# A nanobody interface on a nucleotidyltransferase domain-containing protein

A loop-borne phenylalanine, accompanied by aromatic, aliphatic and charged side chains, marks the site considered here. The target is a nucleotidyltransferase domain-containing protein from Actinomycetota, and the binder is a 122-residue nanobody.

Target sequence: MTQGHTIETRREDVHVEVRLDGVVVASSGRPVLLDETGLPTRYYLPKEDVQAELRPISLRTHCPFKGDASYWTIQTEAGTHDGIAWSYEEPKEGAEDIQGLVAFFDDRAEVVVGTG

Starting nanobody: EVQLLESGGGEVQPGGSLRLSCAASGFTFSKAYMSWYRQAPGKQREWVSTIAYNGNTAYAESVKGRFTISRDNAKNTLYLQMSSLRAEDTAVYYCAKANEPGHPLSEKYVSWGQGTLVTVKP

Predicted complex (target, then binder):
């Protein structure tokens, strides 16, 4: 763990819904919430709770604290959303709870969090 | 301060080619994930392509096979070579620098240039 930078995961009784083009593409009552220094809370969802096909893309990026991210494209009837979500398939120590879970870019998708 | 200045936009006929450039300063360019985005009139800004510091690239489906992203670390310059241009490629093209490790496709956590207009004539 780098000095001054923290990553903490937690679970809360919340429901997360993700919409693209007004269509629900993910709905989960079992998100893993990730809090990271300087960043808003991210909601990582089981792939089983994504209702759309996740198509992998070739981009891989490295986070020194979480590991290598994979990126996913979703196609709706209205269009293609390239790289709309990411996951860490082999996360580093300290981020194990998000292994294989997907998070969505909340500036490109509508991510709605409610109580559960 | 991060500064990104795009150039090379203009008018082009369908099937034509353009090369966009982005001069970068204020950060260690060779370690950054760099991207191109575009915004057509009345549309949301959309991701076009990303190049990692190790040279790995990715493209939106709509431009794959027609556009090539590249970087010159010695000149702190990002490029987008556009070929086989179509009317739907008309947009303001933006250079973007990721501010967070591992999230180069987020519009919220990137630094933006001012944009350069590409117009593909009908």
């Amino acid at each position: 763990m780098t000095q001054g930078h923290t990553i903490e995961t937690r679970r809360e009784d919340v429901h997360v819904e993700v919409r693209l083009d007004g269509v629900v593409v993910a709905s989960s009552g079992r998100p893993v919430l990730l809090d990271e220094t300087g960043l808003p809370t991210r909601y990582y969802l089981p792939k089983e709770d994504v209702q759309a096909e996740l198509r992998p893309i070739s981009l891989r990026t490295h986070c020194p604290f979480k590991g290598d991210a994979s990126y996913w494209t979703i196609q709706t009837e209205a269009g293609t959303h390239d790289g709309i979500a990411w996951s860490y398939e082999e996360p580093k120590e300290g981020a194990e709870d998000i292994q294989g879970l997907v998070a969505f870019f909340d500036d490109r998708a509508e991510v709605v969090v409610g109580t559960g | 301060e991060v500064q990104l200045l795009e150039s090379g936009g203009g008018e082009v006929q369908p099937g034509g080619s353009l090369r966009l450039s982005c001069a970068a300063s204020g950060f260690t360019f060779s370690k950054a994930y760099m991207s191109w985005y575009r915004q057509a009139p009345g549309k949301q800004r959309e991701w076009v392509s990303t190049i990692a510091y190790n040279g790995n690239t990715a493209y939106a489906e709509s431009v794959k096979g027609r556009f090539t992203i590249s970087r010159d670390n010695a000149k702190n310059t990002l490029y987008l070579q556009m070929s086989s241009l179509r009317a739907e490629d008309t947009a303001v093209y933006y250079c973007a620098k990721a501010n967070e490790p591992g999230h180069p496709l987020s519009e919220k956590y990137v630094s933006w240039g001012q944009g350069t207009l590409v117009t593909v004539k009908p």

All structures and outcomes below are computed predictions, plausible but untested by experiment. Numbering runs sequentially along each chain and follows no antibody scheme. Each candidate carries replacements in the nanobody and is compared with the reference, the best design up to that point.

## The CDR1 and CDR2 side

Grafting Ala58Gly onto the starting design greatly improves its predicted grip on the target. In CDR2, the alanine rests against target Leu59, whereas glycine only grazes Ser58 and Leu59; binder Glu100 also loses contact with target Leu39. Lost contacts do not explain a gain, although removing the methyl group may let the backbone settle more comfortably. This candidate becomes the reference.

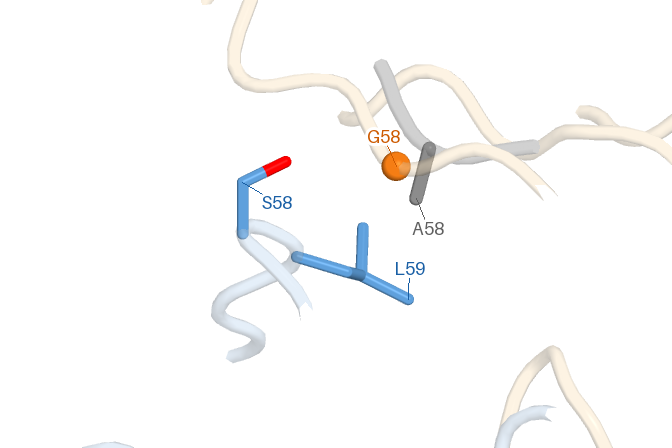
Ala58Gly beside target Ser58 and Leu59, with the old side chain in gray, the new residue in orange and target residues in blue. The close-ups each come from a single predicted structure, whose polar contacts are dashed; the description keeps to bonds found in a majority of the models.

Set against the reference, Tyr33His is predicted to underperform and is not kept. The CDR1 tyrosine lies against target Thr61 and hydrogen-bonds to the backbone of His62. The shorter, more polar histidine retains only the Thr61 contact, but this comparison cannot separate the missing bond from the change in shape and polarity.

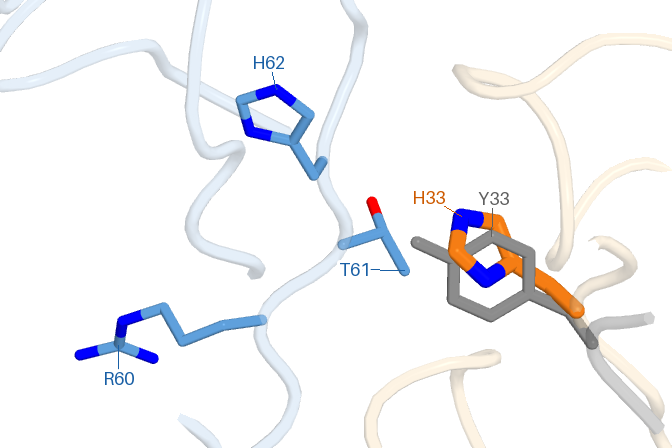
Tyr33His with target Arg60, Thr61 and His62.

With Tyr33Asn and Thr50Asn together, predicted binding deteriorates sharply, and the reference stands. The original residues meet target Thr61, His62 and Leu59, but the candidate cannot be placed reliably on the target. Polar amides may be poor substitutes at these packing positions, though neither replacement can be blamed alone.

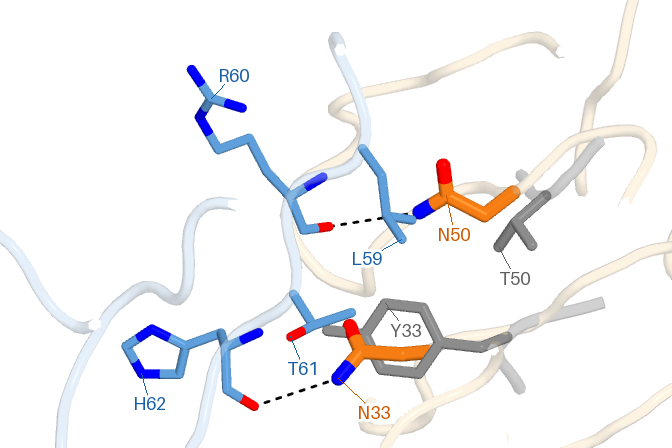
Tyr33Asn and Thr50Asn with the target stretch from Leu59 to His62.

## CDR3 and the surface around target Leu59

Introducing His103Ile and Leu105Val greatly loosens the modelled grip, so neither is retained. Binder His103 hydrogen-bonds to target Tyr71 and touches Trp86 and Phe105, whereas isoleucine merely brushes Leu39. Binder Leu105 nestles among target Leu59, Tyr71, Gly83 and Phe105, with a backbone hydrogen bond to Arg108; valine keeps only Phe105. Either set of losses could contribute.

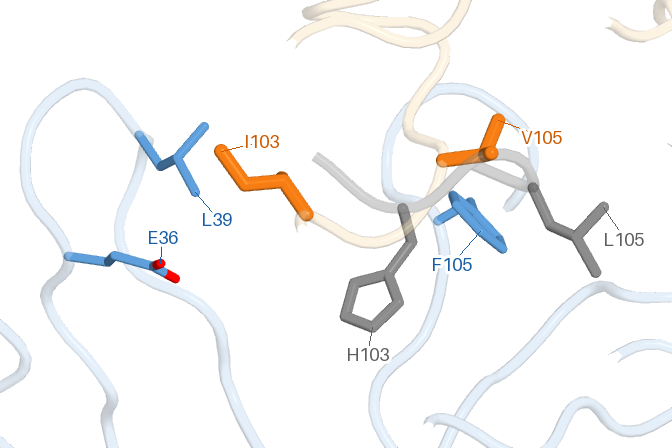
His103Ile and Leu105Val near target Glu36, Leu39 and Phe105, with the old binder laid onto the new pose.

The candidate carrying Glu100Asp and Glu107Pro is predicted to outperform the reference, and takes its place. Binder Glu100 has no steady partner, while aspartate lightly touches target Leu39. At binder position 107, a backbone hydrogen bond to target Asp107 gives way to proline packing against target Arg108. Binder His103 gains contact with target Leu39 and a hydrogen bond to Arg42, and binder Pro104 now meets target Tyr71. Proline may steady the loop while removing a negative charge near an aspartate, but the gain belongs to the pair.

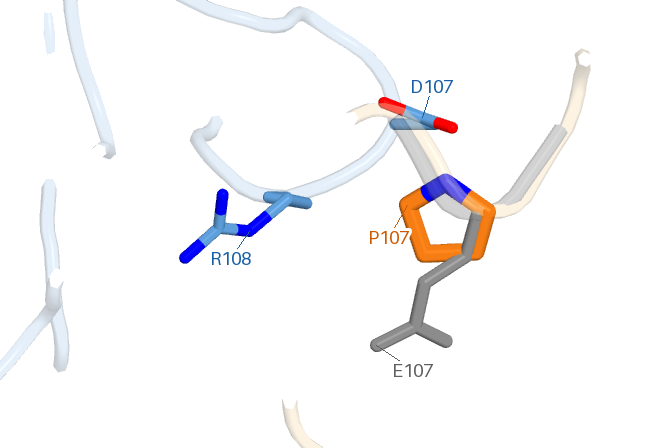
Glu107Pro beside target Asp107 and Arg108.

With Leu105Ala, computed binding falls far below the reference, which stays in place. Alanine touches target Phe105 but gives up Leu59, Tyr71, Gly83 and the backbone bond to Arg108. Binder Pro104 also parts from target Tyr71. A methyl group appears too small to fill this largely nonpolar pocket.

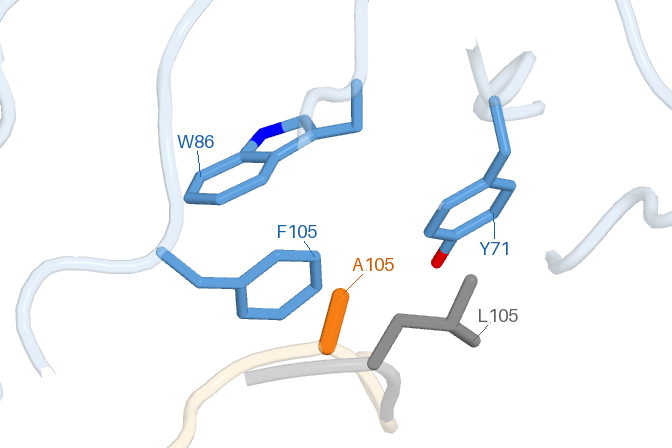
Leu105Ala with target Tyr71, Trp86 and Phe105, the old binder superimposed on the new pose.

Placing Thr50Arg in the reference severely weakens its predicted hold, and the candidate is dropped. The CDR2 threonine sits against target Leu59, whereas arginine yields no dependable arrangement of the complex. A long, charged side chain is probably hard to accommodate against that leucine.

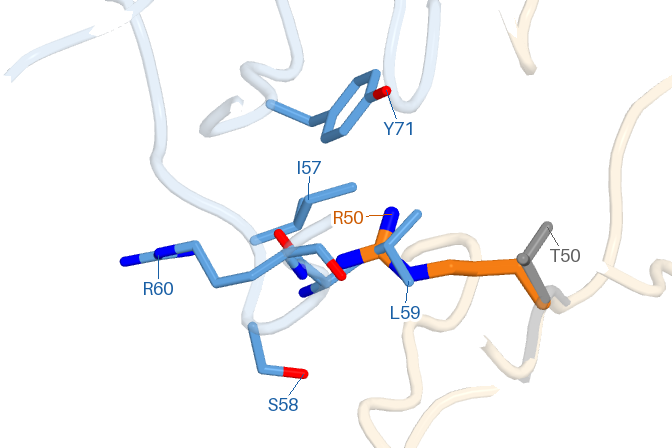
Thr50Arg laid onto the earlier pose, with target Ile57, Ser58, Leu59, Arg60 and Tyr71.

The pair Pro101Val and Leu105Val is expected to trail the reference by a wide margin and is set aside. Binder Pro101 only skims target Thr61 and His62, while valine there packs against Cys63 and Pro64. Binder Asp100 gains packing with target Leu39, and binder Gly102 a backbone bond to target Tyr71. Yet valine at 105 holds only target Tyr71 and Phe105, losing Leu59, Gly83 and Arg108. An underfilled pocket would agree with the alanine result, although removing the proline may also matter.

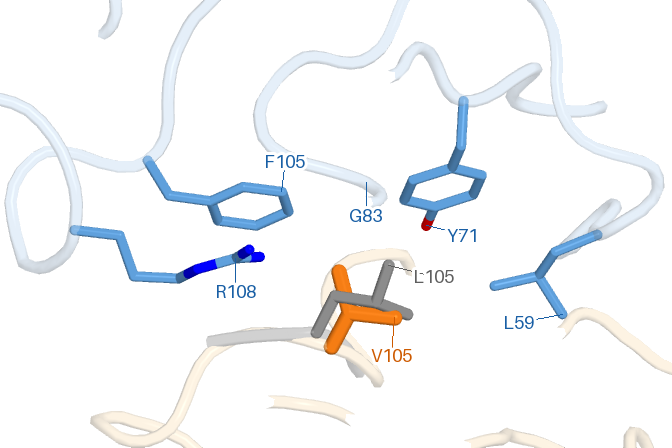
Leu105Val among target Leu59, Tyr71, Gly83, Phe105 and Arg108.

With Thr50Phe, modelled binding declines steeply, so threonine stays. Its contact with target Leu59 has no counterpart to inspect, because the candidate's placement is uncertain. Since a nonpolar ring, like arginine, fares badly here, limited room is a likelier explanation than charge alone.

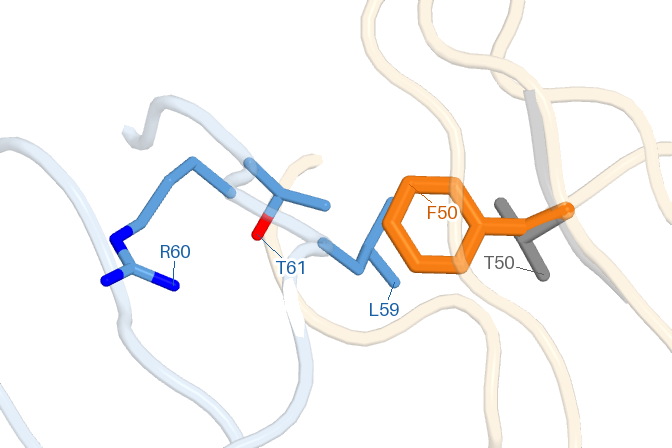
Thr50Phe laid onto the earlier pose, beside target Leu59, Arg60 and Thr61.

## The segment facing target Phe105

Adding Ser106Asp loosens the predicted grip, and the replacement is not carried forward. Serine touches target Phe105 and hydrogen-bonds to Asp107. Aspartate keeps the ring contact and forms a salt bridge with target Arg42, but puts its negative charge beside target Asp107. Binder Lys108 gains a salt bridge to target Asp106, while binder His103 loses its bond to Arg42, among other shifts. Repulsion and lost hydrogen bonds plausibly outweigh the new ion pairs.

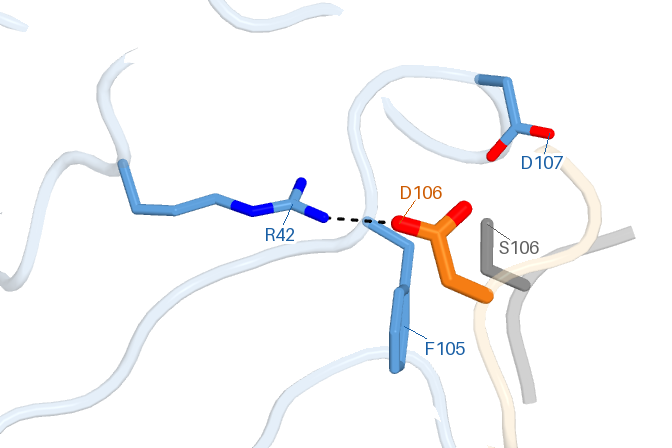
Ser106Asp with target Arg42, Phe105 and Asp107.

Compared with the reference, Leu105Tyr is predicted to perform far worse and is discarded. Leucine fits among target Leu59, Tyr71, Gly83 and Phe105, whereas the tyrosine candidate has no trustworthy pose. Its rigid, hydroxyl-bearing ring may exceed what the pocket can accept.

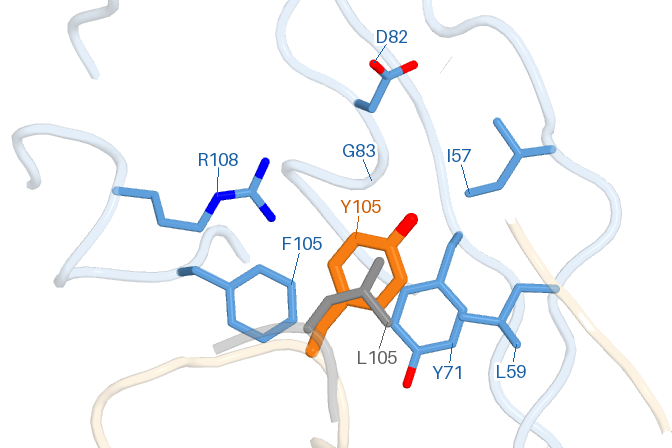
Leu105Tyr with surrounding target residues, including Leu59, Tyr71, Gly83 and Phe105.

## Contacts around target Thr61 and Arg108

With Tyr33Phe, predicted binding deteriorates greatly, leaving the reference unchanged. The ring still meets target Thr61, but without a hydroxyl it cannot bond to the His62 backbone. Binder Asn56 also loses its hydrogen bond to the backbone of target Ser58. One reading is that an aromatic ring suits this position only when it also makes the polar contact.

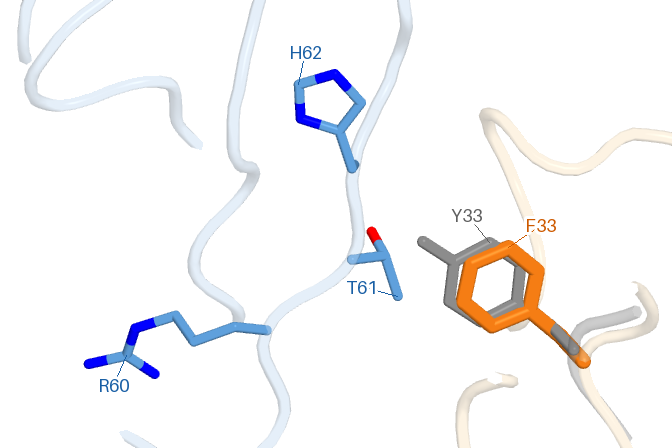
Tyr33Phe beside target Arg60, Thr61 and His62.

Grafting Pro107Asn onto the reference weakens its computed grip, so proline remains. Asparagine preserves the packing against target Arg108 and adds a backbone bond to target Asp107. However, binder Asn56 loses its bond to target Ser58, and binder Tyr109 leaves target Leu39. Proline's restraint on the loop may be worth more than the added bond.

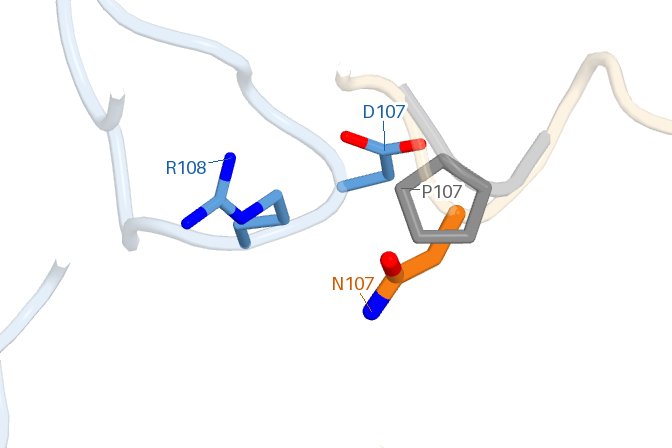
Pro107Asn with target Asp107 and Arg108.

The Pro104Phe candidate is expected to fall far short of the reference and is not adopted. The CDR3 proline rests against both target Thr61 and Tyr71, whereas phenylalanine keeps only Thr61. The compact proline probably suits the space between these residues and helps shape the backbone next to binder Leu105, roles that a bulky aromatic side chain would fill poorly.

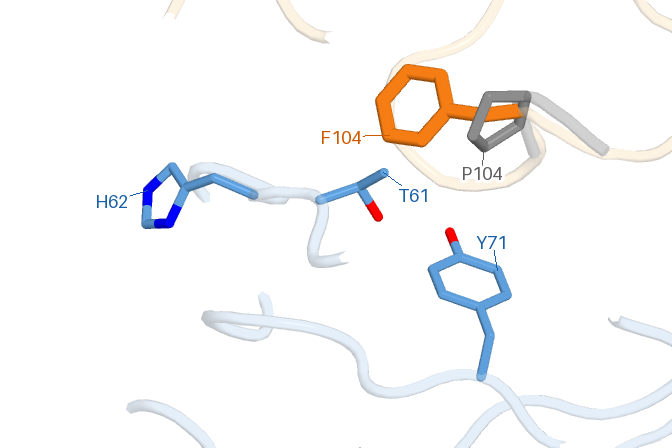
Pro104Phe with target Thr61, His62 and Tyr71.

With Tyr33Ile, predicted binding improves, and this candidate becomes the reference. Isoleucine keeps the contact with target Thr61 and forgoes the bond to His62, while binder Asn56 again loses its bond to target Ser58. Neither bond therefore seems indispensable. In CDR3, binder Asp100 and Pro101 gain packing against target Leu39 and Pro64, respectively. A compact, branched, nonpolar residue may let that loop settle in a way that the aromatic residues do not.

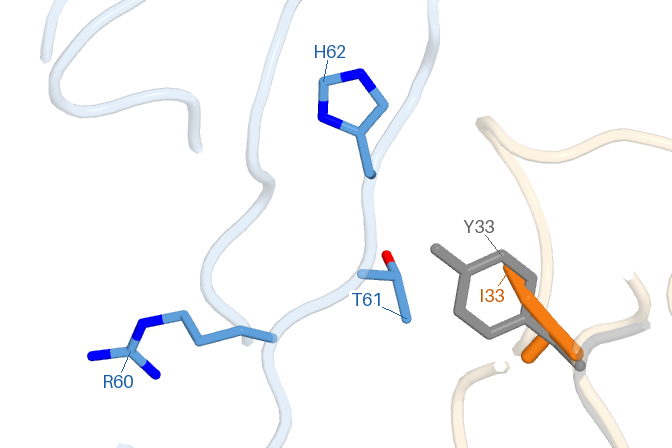
Tyr33Ile beside target Arg60, Thr61 and His62.

Introducing Leu105Glu drastically loosens the modelled grip, and leucine is retained. The leucine contacts target Leu59, Tyr71, Gly83 and Phe105 and bonds through its backbone to Arg108, whereas the glutamate candidate finds no reliable position on the target. Burying a carboxylate among these mostly nonpolar groups is probably too costly, even with an arginine nearby.

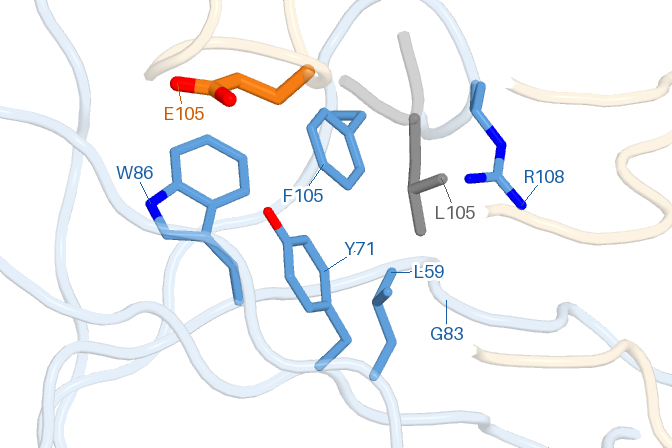
Leu105Glu laid onto the earlier pose, among target Leu59, Tyr71, Gly83, Trp86, Phe105 and Arg108.

## The interface as a whole

The best design overall carries Tyr33Ile, Ala58Gly, Glu100Asp and Glu107Pro. It ranks far above the starting nanobody in predicted binding, and its interface is modelled with confidence.

Final nanobody: EVQLLESGGGEVQPGGSLRLSCAASGFTFSKAIMSWYRQAPGKQREWVSTIAYNGNTGYAESVKGRFTISRDNAKNTLYLQMSSLRAEDTAVYYCAKANDPGHPLSPKYVSWGQGTLVTVKP

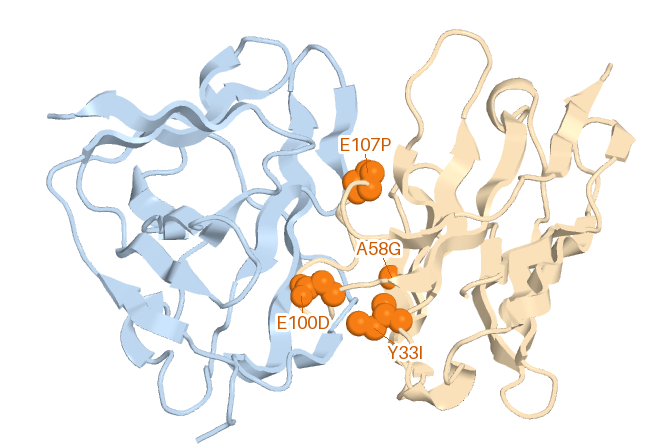
The final complex, with the target in pale blue, the binder in pale orange and the side chains that differ from the start as orange spheres.

The predictions favor a binder anchored by leucine at position 105, in the pocket formed by target Leu59, Tyr71, Gly83 and Phe105. The pocket appears to need a nonpolar side chain of just this reach: alanine, tyrosine and glutamate all fare far worse, as do both paired candidates containing valine. Around that anchor, they favor prolines at binder positions 104 and 107, and a neutral serine rather than aspartate at 106, facing target Asp107. Binder His103, which meets target Leu39, Arg42 and Phe105, and binder Asp100 also belong to the preferred loop, although neither is tested alone.

Along the target stretch from Ser58 to His62, the predictions favor compact binder residues: glycine at 58, threonine at 50 against target Leu59, and isoleucine at 33 against target Thr61. Tyrosine is the next best choice tried at 33, where histidine and phenylalanine, both lacking its hydrogen bond, are disfavored. The main things to avoid, on this computed evidence, are bulk at binder positions 50 and 104, negative charge at 105 and 106, and any side chain at 105 that underfills or crowds the pocket.